# Antibody substitutions against a CdiA nuclease domain

The target is a tRNA nuclease CdiA C-terminal domain-containing protein from Adlercreutzia.

Target sequence (residues cited without a prefix): MKSKGVIIIEPGVDVWPHEERTAEALAASGMTVRFLRRQEGDHIRTPDVVVDGERWEMKSPQSSDMDKVRKTLRSALGQSRNIIFDSRRIKGVPDFKIERELRKQAEAIRQIRRLVFVNKKREVIDIK

Starting Fv (heavy chain H: and light chain L:, each numbered sequentially): VH: QVQLQQSGPGLVKPSGTLSLTCAVSGASIISDDYWSWVRQSPGRGLEWIGGISGSGRTHYSPSLKSRVTMSVDQPKNQFSLHLTSVTAADTAVYYCARVESDYLYWGQGTLVTVSS VL: DIQLTQSPSSLSVSVGDRVTITCRASQAIDDDLAWYQQKPGKAPKLLLYAASNLESGVPSRFSGSGSGTDFTLTISSLQPEDFATYYCQHSSDRGFFGGGTKVEIK

The predicted pose of the binder on its target:
């Protein structure tokens, strides 16, 4: 059995269940995922996420439109060049189409430094 | 093809414990799905109570957290709700639901009346 | 917590009418918005997801639009089976719901 990573939630941090599920997949793959308190006053309180000592932005969109993959990645860049994309909440689109779109966008958007895909089978795939 | 069948008493005494069970058919409860309870009353509309993963990780509504517990029975393919210290304000139709991609697929509902 | 405000709370309409229901979120929620239909004595049923996508088996007279804070459900030509209560939901594991819109026969 491979050694699992851990999930660490700073006291008082409100982590949404879907964020926790993404973190569970990352931890199962051996990563340490840390949720840190973010500045109050944000529209939706989203904690800062640190994975293995680096800051990451986690995204788990629900839209079935592939154009939203690009929009989601560009929105994430406002927070970090290291992006985790989870397909769990994308209804009716198979992972191979989502992975193909992610690889296309990672090539097109040079500003993305790292891109990790967590698929519906909870596999962790390095895209960039 | 996934079906949810609720069971449990429809009448509970004040200060007692409301206990409901949801049986799942057509899917395994230990899948990557999430399972939820929602209640509905004329005064408060639809109110999320909480949810539980197939592995037993729970999240509860802050307003109910001190009184609610949920559990999974993997061998029976069921999940359950317990709400303690009930009052008349807890009278509602209680729904279990499968949460798929964060959307709800609802059971048939159980009216639970809190009355002496 | 995210609050969803639906309007109107009720509508009195006729078969064939165009029906528009709105849902406003207290914070931006992107397109993480679902619509449910509930007929009397029945559980709610998923109608639209991700603001604008129709669930399987939902007639094309239903449509949804919006992102951010303002969302709309439209029934282009109301049918007798469409008299129901409609709920919006911020589609998350926490299940934040609107107050509902009851669509009644005139």
């Amino acid at each position: 059995m491979k050694s699992k990573g851990v999930i660490i939630i700073e006291p008082g941090v409100d982590v949404w269940p879907h964020e926790e599920r993404t973190a569970e997949a990352l931890a199962a793959s051996g990563m340490t995922v840390r949720f840190l308190r973010r500045q109050e006053g944000d529209h939706i309180r989203t904690p800062d996420v640190v994975v293995d000592g680096e800051r990451w932005e986690m995204k788990s969109p629900q839209s079935s439109d592939m154009d939203k993959v690009r929009k989601t990645l560009r929105s994430a860049l406002g927070q970090s060049r290291n992006i985790i994309f989870d397909s769990r909440r994308i209804k009716g689109v198979p992972d191979f189409k989502i992975e193909r779109e992610l690889r296309k966008q990672a090539e097109a958007i040079r500003q993305i430094r790292r891109l990790v895909f967590v698929n519906k089978k909870r596999e962790v795939i390095d895209i960039k | 093809q996934v079906q949810l069948q609720q069971s449990g008493p429809g009448l509970v005494k004040p200060s007692g414990t409301l206990s409901l069970t949801c049986a799942v058919s057509g899917a395994s409860i230990i899948s990557d799905d999430y399972w939820s309870w929602v209640r509905q009353s004329p005064g408060r509309g639809l109110e999320w109570i909480g949810g539980i993963s197939g592995s037993g990780r729970t999240h509860y509504s802050p307003s109910l957290k001190s009184r609610v517990t949920m559990s999974v029975d993997q061998p029976k393919n069921q999940f359950s709700l317990h709400l303690t210290s009930v009052t008349a304000a807890d009278t509602a139709v209680y729904y279990c639901a499968r949460v798929e991609s964060d959307y709800l697929y609802w059971g048939q509902g159980t009216l639970v009346t809190v009355s002496s | 917590d995210i609050q969803l405000t639906q309007s109107p709370s009720s509508l009195s309409v006729s078969v064939g009418d165009r029906v528009t229901i709105t849902c406003r979120a207290s914070q931006a929620i992107d397109d993480d918005l679902a619509w449910y239909q509930q007929k009397p004595g029945k559980a709610p049923k998923l109608l639209l997801y991700a603001a604008s996508n129709l669930e399987s088996g939902v007639p094309s007279r239903f449509s949804g639009s919006g992102s951010g804070t303002d969302f709309t459900l439209t029934i282009s030509s109301l049918q007798p089976e469409d008299f129901a209560t409609y709920y919006c939901q911020h589609s998350s594991d926490r299940g934040f719901f609107g107050g509902g819109t009851k669509v009644e026969i005139k």

All structures and outcomes here are computed by a structural model, so they are plausible predictions that no experiment has checked.

## H:S101T + L:S91G

H:Ser101 and L:Ser91 both hydrogen-bond to the target's Gln62 and contact Arg89. What happens with threonine and glycine in their places?

Predicted affinity decreases. H:Thr101 rests against Arg89 and Lys91, but both positions lose their hydrogen bonds, and L:Asp32 loses its salt bridge to Arg89. Disturbing this polar network probably explains the drop.

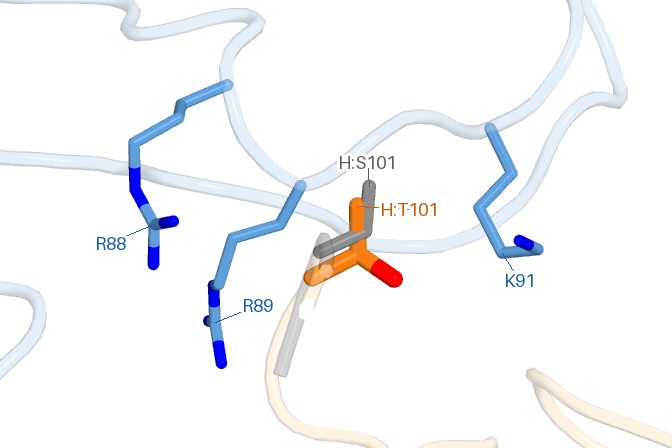
H:S101T near Arg88, Arg89 and Lys91, with the old side chain gray, the new one orange and target residues blue. These views use one predicted model apiece and draw its polar contacts as dashes; the discussion ignores those that don't recur across predictions.

## H:Y103W + L:Y49S

H:Tyr103 lies against Gln62 and Lys91, and framework residue L:Tyr49 also touches Lys91. What comes of enlarging one and shrinking the other?

This design is expected to be a much weaker binder. The model finds no reliable docking arrangement, so contacts cannot explain why.

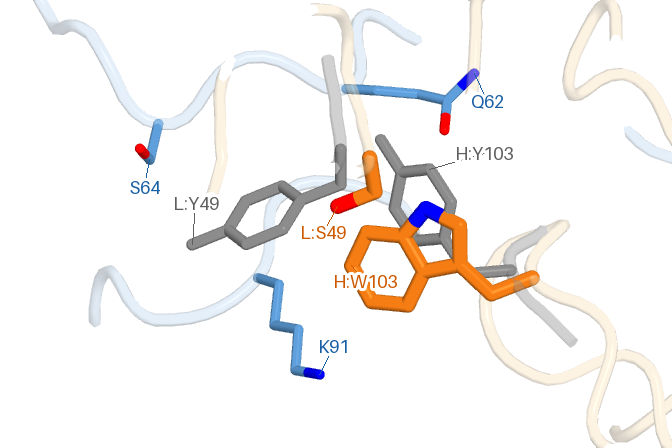
H:Y103W and L:Y49S with Gln62, Ser64 and Lys91.

## H:Y34H + L:D32S

H:Tyr34 leans on Arg21, while L:Asp32 touches Gln62 and pairs with Arg89. How do histidine and serine compare?

Predicted affinity is essentially unchanged, and the parent sequence stays. H:His34 only grazes Arg21, but L:Ser32 hydrogen-bonds to Gln62 and L:Asp31 to Ser63. These gains may offset the lost salt bridges to Arg89 and, from L:Asp30, to Lys68.

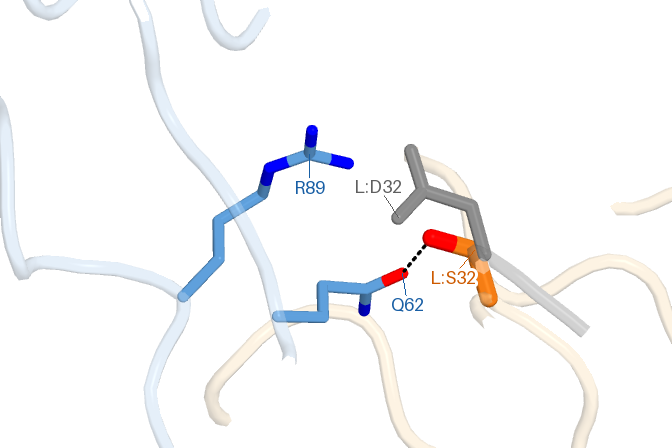
L:D32S beside Gln62 and Arg89.

## H:D102N + L:H90Q

H:Asp102 forms salt bridges with Arg88 and Arg89, while L:His90 brushes Trp16. What do amide side chains do here?

The step is predicted to impair binding. L:Gln90 remains marginal, and H:Asn102 touches Arg89 without either salt bridge. L:Asp32 also releases Arg89. Losing negative charge beside these arginines is the likely cost.

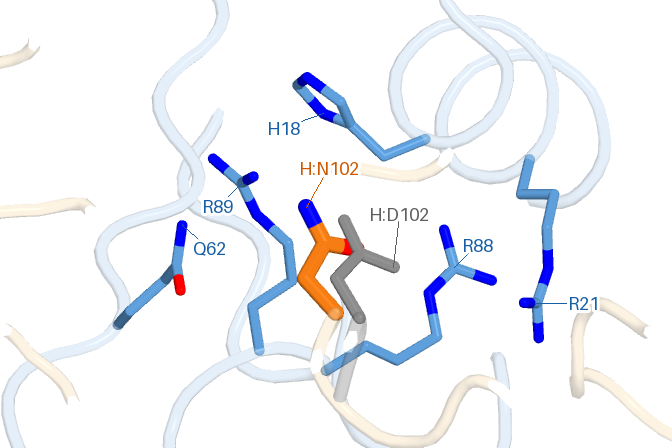
H:D102N with Arg21, Gln62, Arg88 and Arg89.

## L:A50H + L:H90M

L:Ala50 just reaches Gln62 and Ser63, and L:His90 is at the edge of Trp16. How do histidine and methionine fare?

The variant is predicted to bind worse. L:His50 sits against Gln62 and Ser63, and L:Met90 against Trp16 and Arg45. However, light-chain salt bridges to Lys68 and Arg89 disappear, suggesting that the added packing displaces useful polar contacts.

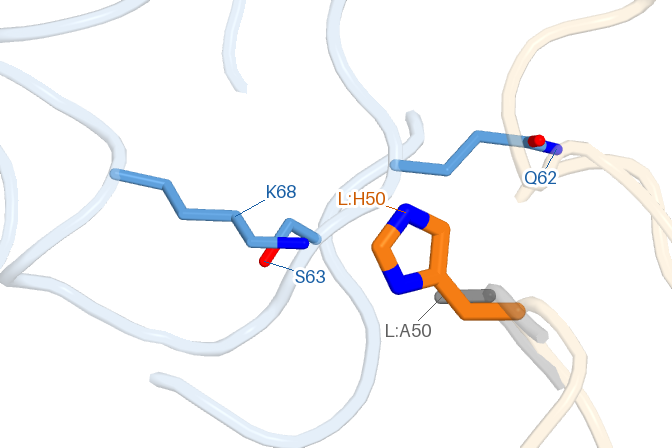
L:A50H near Gln62, Ser63 and Lys68.

## H:R57Q + H:S101Y

H:Arg57 pairs with Glu20 and Glu24, while H:Ser101 touches Arg89 and hydrogen-bonds to Gln62 and Arg88. What follows from removing the charge and adding a ring?

The pair is predicted to improve binding and joins the parent sequence. H:Gln57 has no stable contact here, but H:Tyr101 keeps the backbone bond to Gln62 and spreads across Arg89, Ile90 and Lys91. Covering isoleucine and the hydrocarbon stems of the basic residues probably supplies the gain.

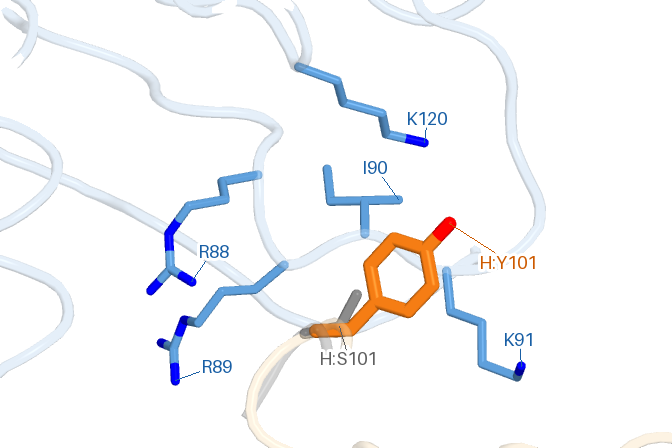
H:S101Y alongside Arg88, Arg89, Ile90 and Lys91.

## H:S53R + L:Y49N

H:Ser53 makes no lasting contact, whereas L:Tyr49 touches Lys91 and now hydrogen-bonds to Ser64. What is the effect of arginine and asparagine?

Predicted affinity increases, so both substitutions carry forward. H:Arg53 forms a salt bridge with Glu24, which plausibly outweighs its closeness to the positive Arg21. L:Asn49 scarcely reaches Lys91, L:Asn53 takes over the bond to Ser64, and L:Asp30 releases Lys68.

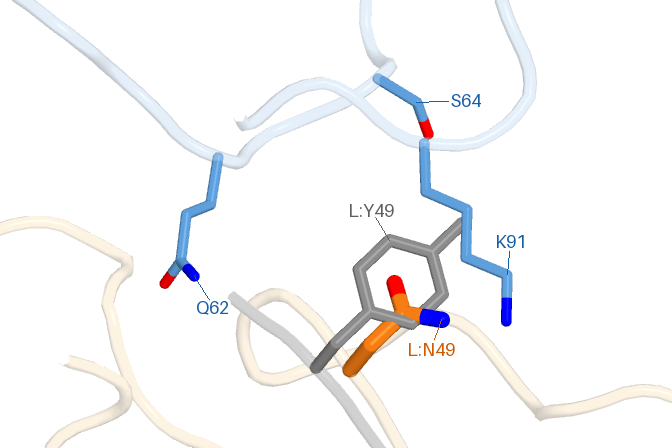
L:Y49N with Gln62, Ser64 and Lys91.

## L:A50Q + L:D93H

In the current parent sequence, L:Ala50 touches Gln62 and L:Asp93 touches Pro17. How do larger polar residues fare?

The step is predicted to weaken binding sharply. Yet L:Gln50 hydrogen-bonds to Gln62 and Ser64, and L:His93 still meets Pro17. Some packing against Arg21 and Trp16 is lost elsewhere, but the contacts do not account for so large a drop.

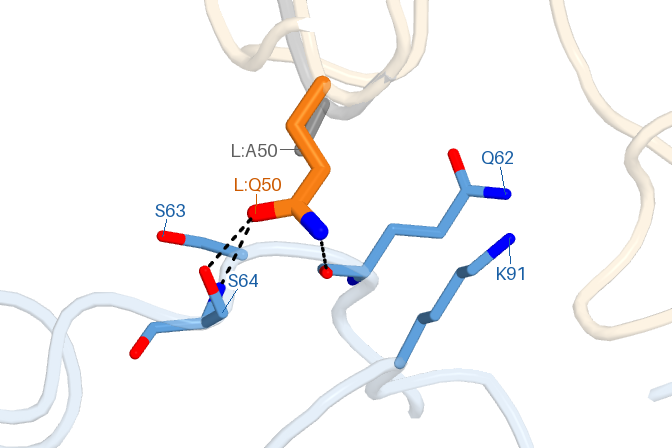
L:A50Q near Gln62, Ser63 and Ser64.

## H:Y105R + L:D30Y

H:Tyr105 hydrogen-bonds to Lys91, while L:Asp30 currently has no steady partner. What changes with arginine and tyrosine?

A weaker binder is expected. L:Tyr30 finds a hydrogen bond to Lys59, but H:Arg105 replaces the bond to Lys91 with a nearby like charge. That repulsion is the likely problem.

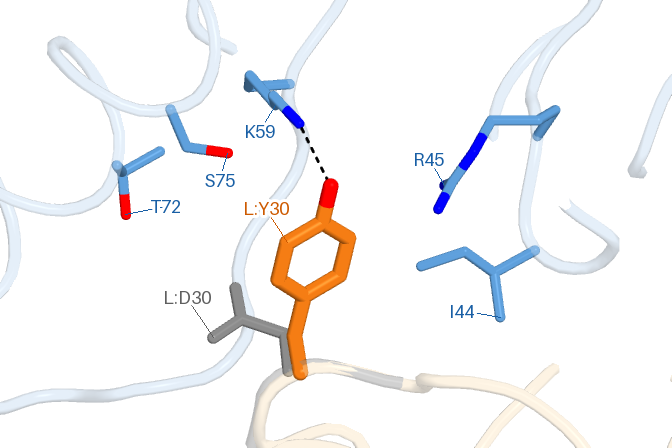
L:D30Y with Ile44, Arg45 and Lys59.

## H:H59R + L:D93S

H:His59 hydrogen-bonds to Glu20, and both it and L:Asp93 touch Pro17. What happens as the pair becomes more positive?

This design is predicted to bind better and becomes the parent sequence. Both positions keep Pro17, while H:Arg59 forms a salt bridge with Glu20 and hydrogen-bonds to the Val15 backbone. Its long, charged side chain probably helps, though L:Ser93 may contribute. Elsewhere, L:Asp30 regains Lys68 and H:Asp102 releases Arg88.

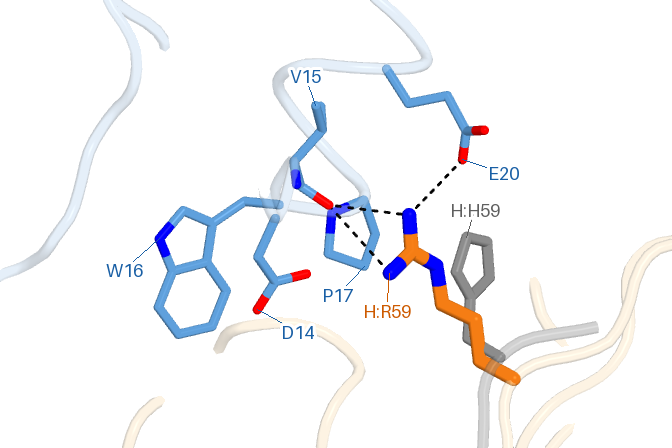
H:H59R near Val15, Pro17 and Glu20.

## H:Y103F + L:N49Y

H:Tyr103 rests on Gln62, and L:Asn49 hardly contacts Lys91. What comes of dropping a hydroxyl and restoring the framework tyrosine?

Binding is predicted to stay about level, so neither substitution is kept. H:Phe103 touches Gln62 and Lys91, while L:Tyr49 again reaches Ser64 and Lys91. The hydroxyl at H:103 appears dispensable.

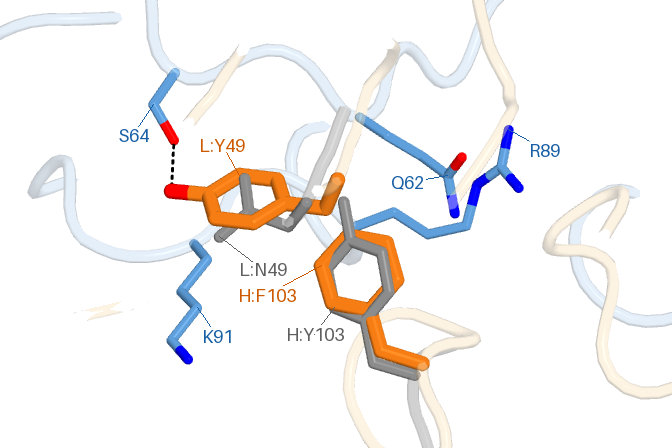
H:Y103F and L:N49Y with Gln62, Ser64 and Lys91.

## H:D102N + H:Y105V

H:Asp102 pairs with Arg89, and H:Tyr105 hydrogen-bonds to Lys91. How do asparagine and valine perform?

Predicted affinity decreases steeply, and the model cannot place the antibody with confidence. Both designs containing H:Asn102 fare poorly, suggesting that the charge matters, although this substitution is never tested alone.

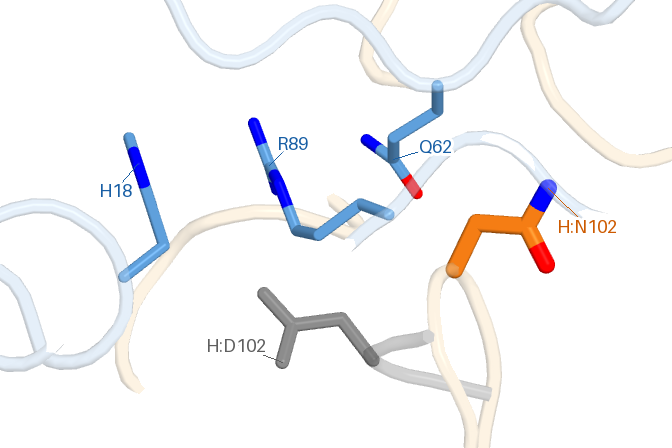
H:D102N near His18, Gln62 and Arg89.

## H:Y101P + L:F96V

H:Tyr101 covers Arg89, Ile90 and Lys91, with its backbone bonded to Gln62, and L:Phe96 meets Trp16. What do proline and valine do in place of these aromatics?

They are predicted to impair binding severely. H:Pro101 retains Arg89 and Lys91 but loses Ile90 and the backbone bond, while L:Val96 falls short of Trp16. Reduced nonpolar contact and proline's constrained backbone may both matter.

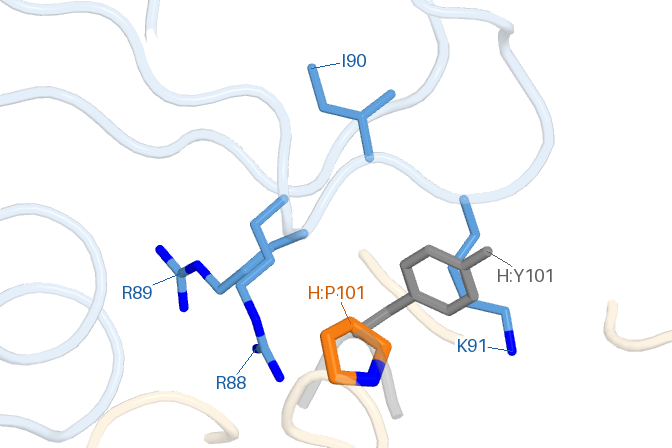
H:Y101P with Arg89, Ile90 and Lys91.

## L:D30T + L:N49L

L:Asp30 pairs with Lys68, and L:Asn49 skims Lys91. How do threonine and leucine compare?

Little change in affinity is predicted, and the parent sequence stands. L:Thr30 loses the salt bridge, while L:Leu49 settles against Lys91. Either the effects cancel or both positions are tolerant.

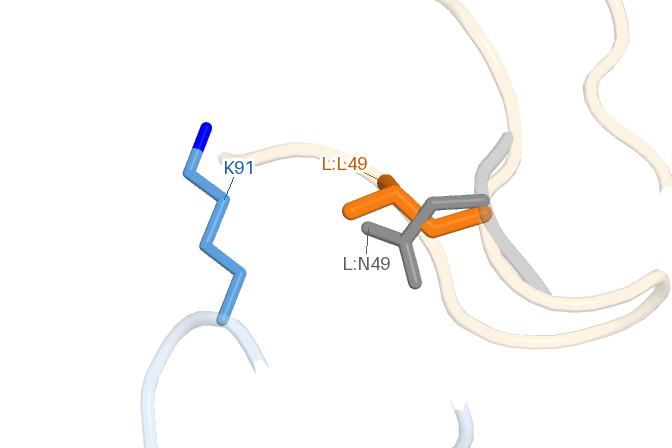
L:N49L beside Lys91.

## H:Y34N + H:R59K

H:Tyr34 lies against Pro17 and Arg21, and H:Arg59 engages Val15, Pro17 and Glu20. What happens with asparagine and lysine?

The variant is predicted to bind worse. H:Asn34 only brushes Arg21, and H:Lys59 keeps the Val15 bond but loses Pro17 and Glu20. Positive charge alone may not replace arginine's broad guanidinium group, though the missing tyrosine ring could also be responsible.

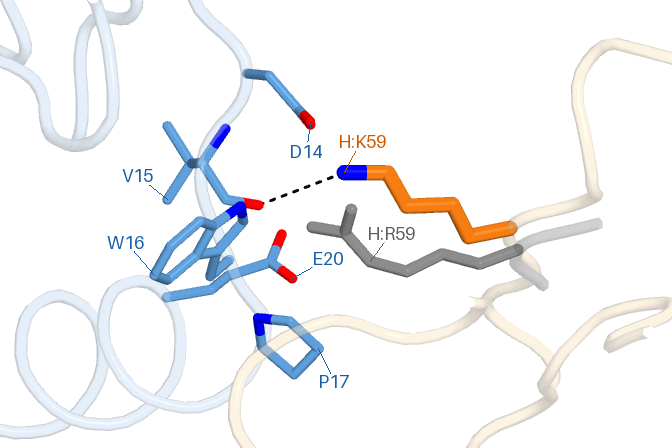
H:R59K near Val15, Pro17 and Glu20.

## What the target wants from a binder

The best design carries H:S53R + H:R57Q + H:H59R + H:S101Y + L:Y49N + L:D93S and is predicted to bind far better than the starting antibody.

Final sequence: VH: QVQLQQSGPGLVKPSGTLSLTCAVSGASIISDDYWSWVRQSPGRGLEWIGGIRGSGQTRYSPSLKSRVTMSVDQPKNQFSLHLTSVTAADTAVYYCARVEYDYLYWGQGTLVTVSS VL: DIQLTQSPSSLSVSVGDRVTITCRASQAIDDDLAWYQQKPGKAPKLLLNAASNLESGVPSRFSGSGSGTDFTLTISSLQPEDFATYYCQHSSSRGFFGGGTKVEIK

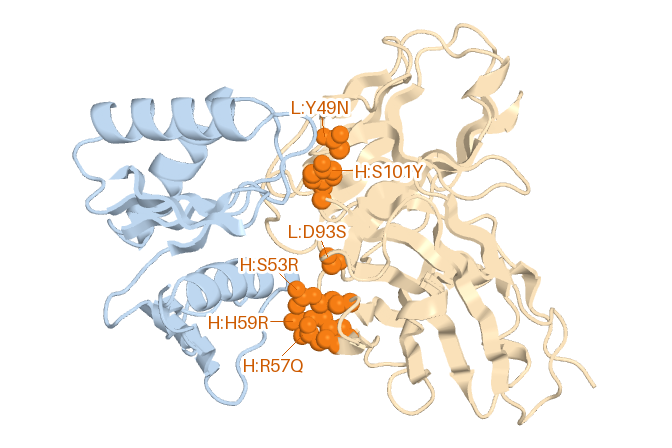
The final complex, with the target pale blue, the binder pale orange and side chains that differ from the start as orange spheres.

Because the substitutions come in pairs, their individual roles are inferred. Around the target's Arg88–Lys91 loop, the predictions favor tyrosine at H:101, aspartate at H:102, tyrosine or phenylalanine at H:103, and tyrosine at H:105. L:Ser91 hydrogen-bonds to Gln62 and Arg89, and further acidic residues, including H:Asp33, L:Asp32 and L:Glu55, complement the loop's positive charge.

Facing Glu20 and Glu24, the predictions favor arginines at H:59 and H:53, with H:Gln57 also hydrogen-bonding to Glu20 in the final model. Aromatics at H:34 and L:96 suit Pro17 and Trp16, respectively. L:49 accepts asparagine, tyrosine or leucine.

The predictions argue against neutralizing H:Asp102, placing positive charge beside Lys91, enlarging L:Ala50, using tryptophan at H:103, or replacing H:Tyr101 with proline. Extra contacts alone do not assure stronger predicted binding, especially when established polar contacts are lost along the way.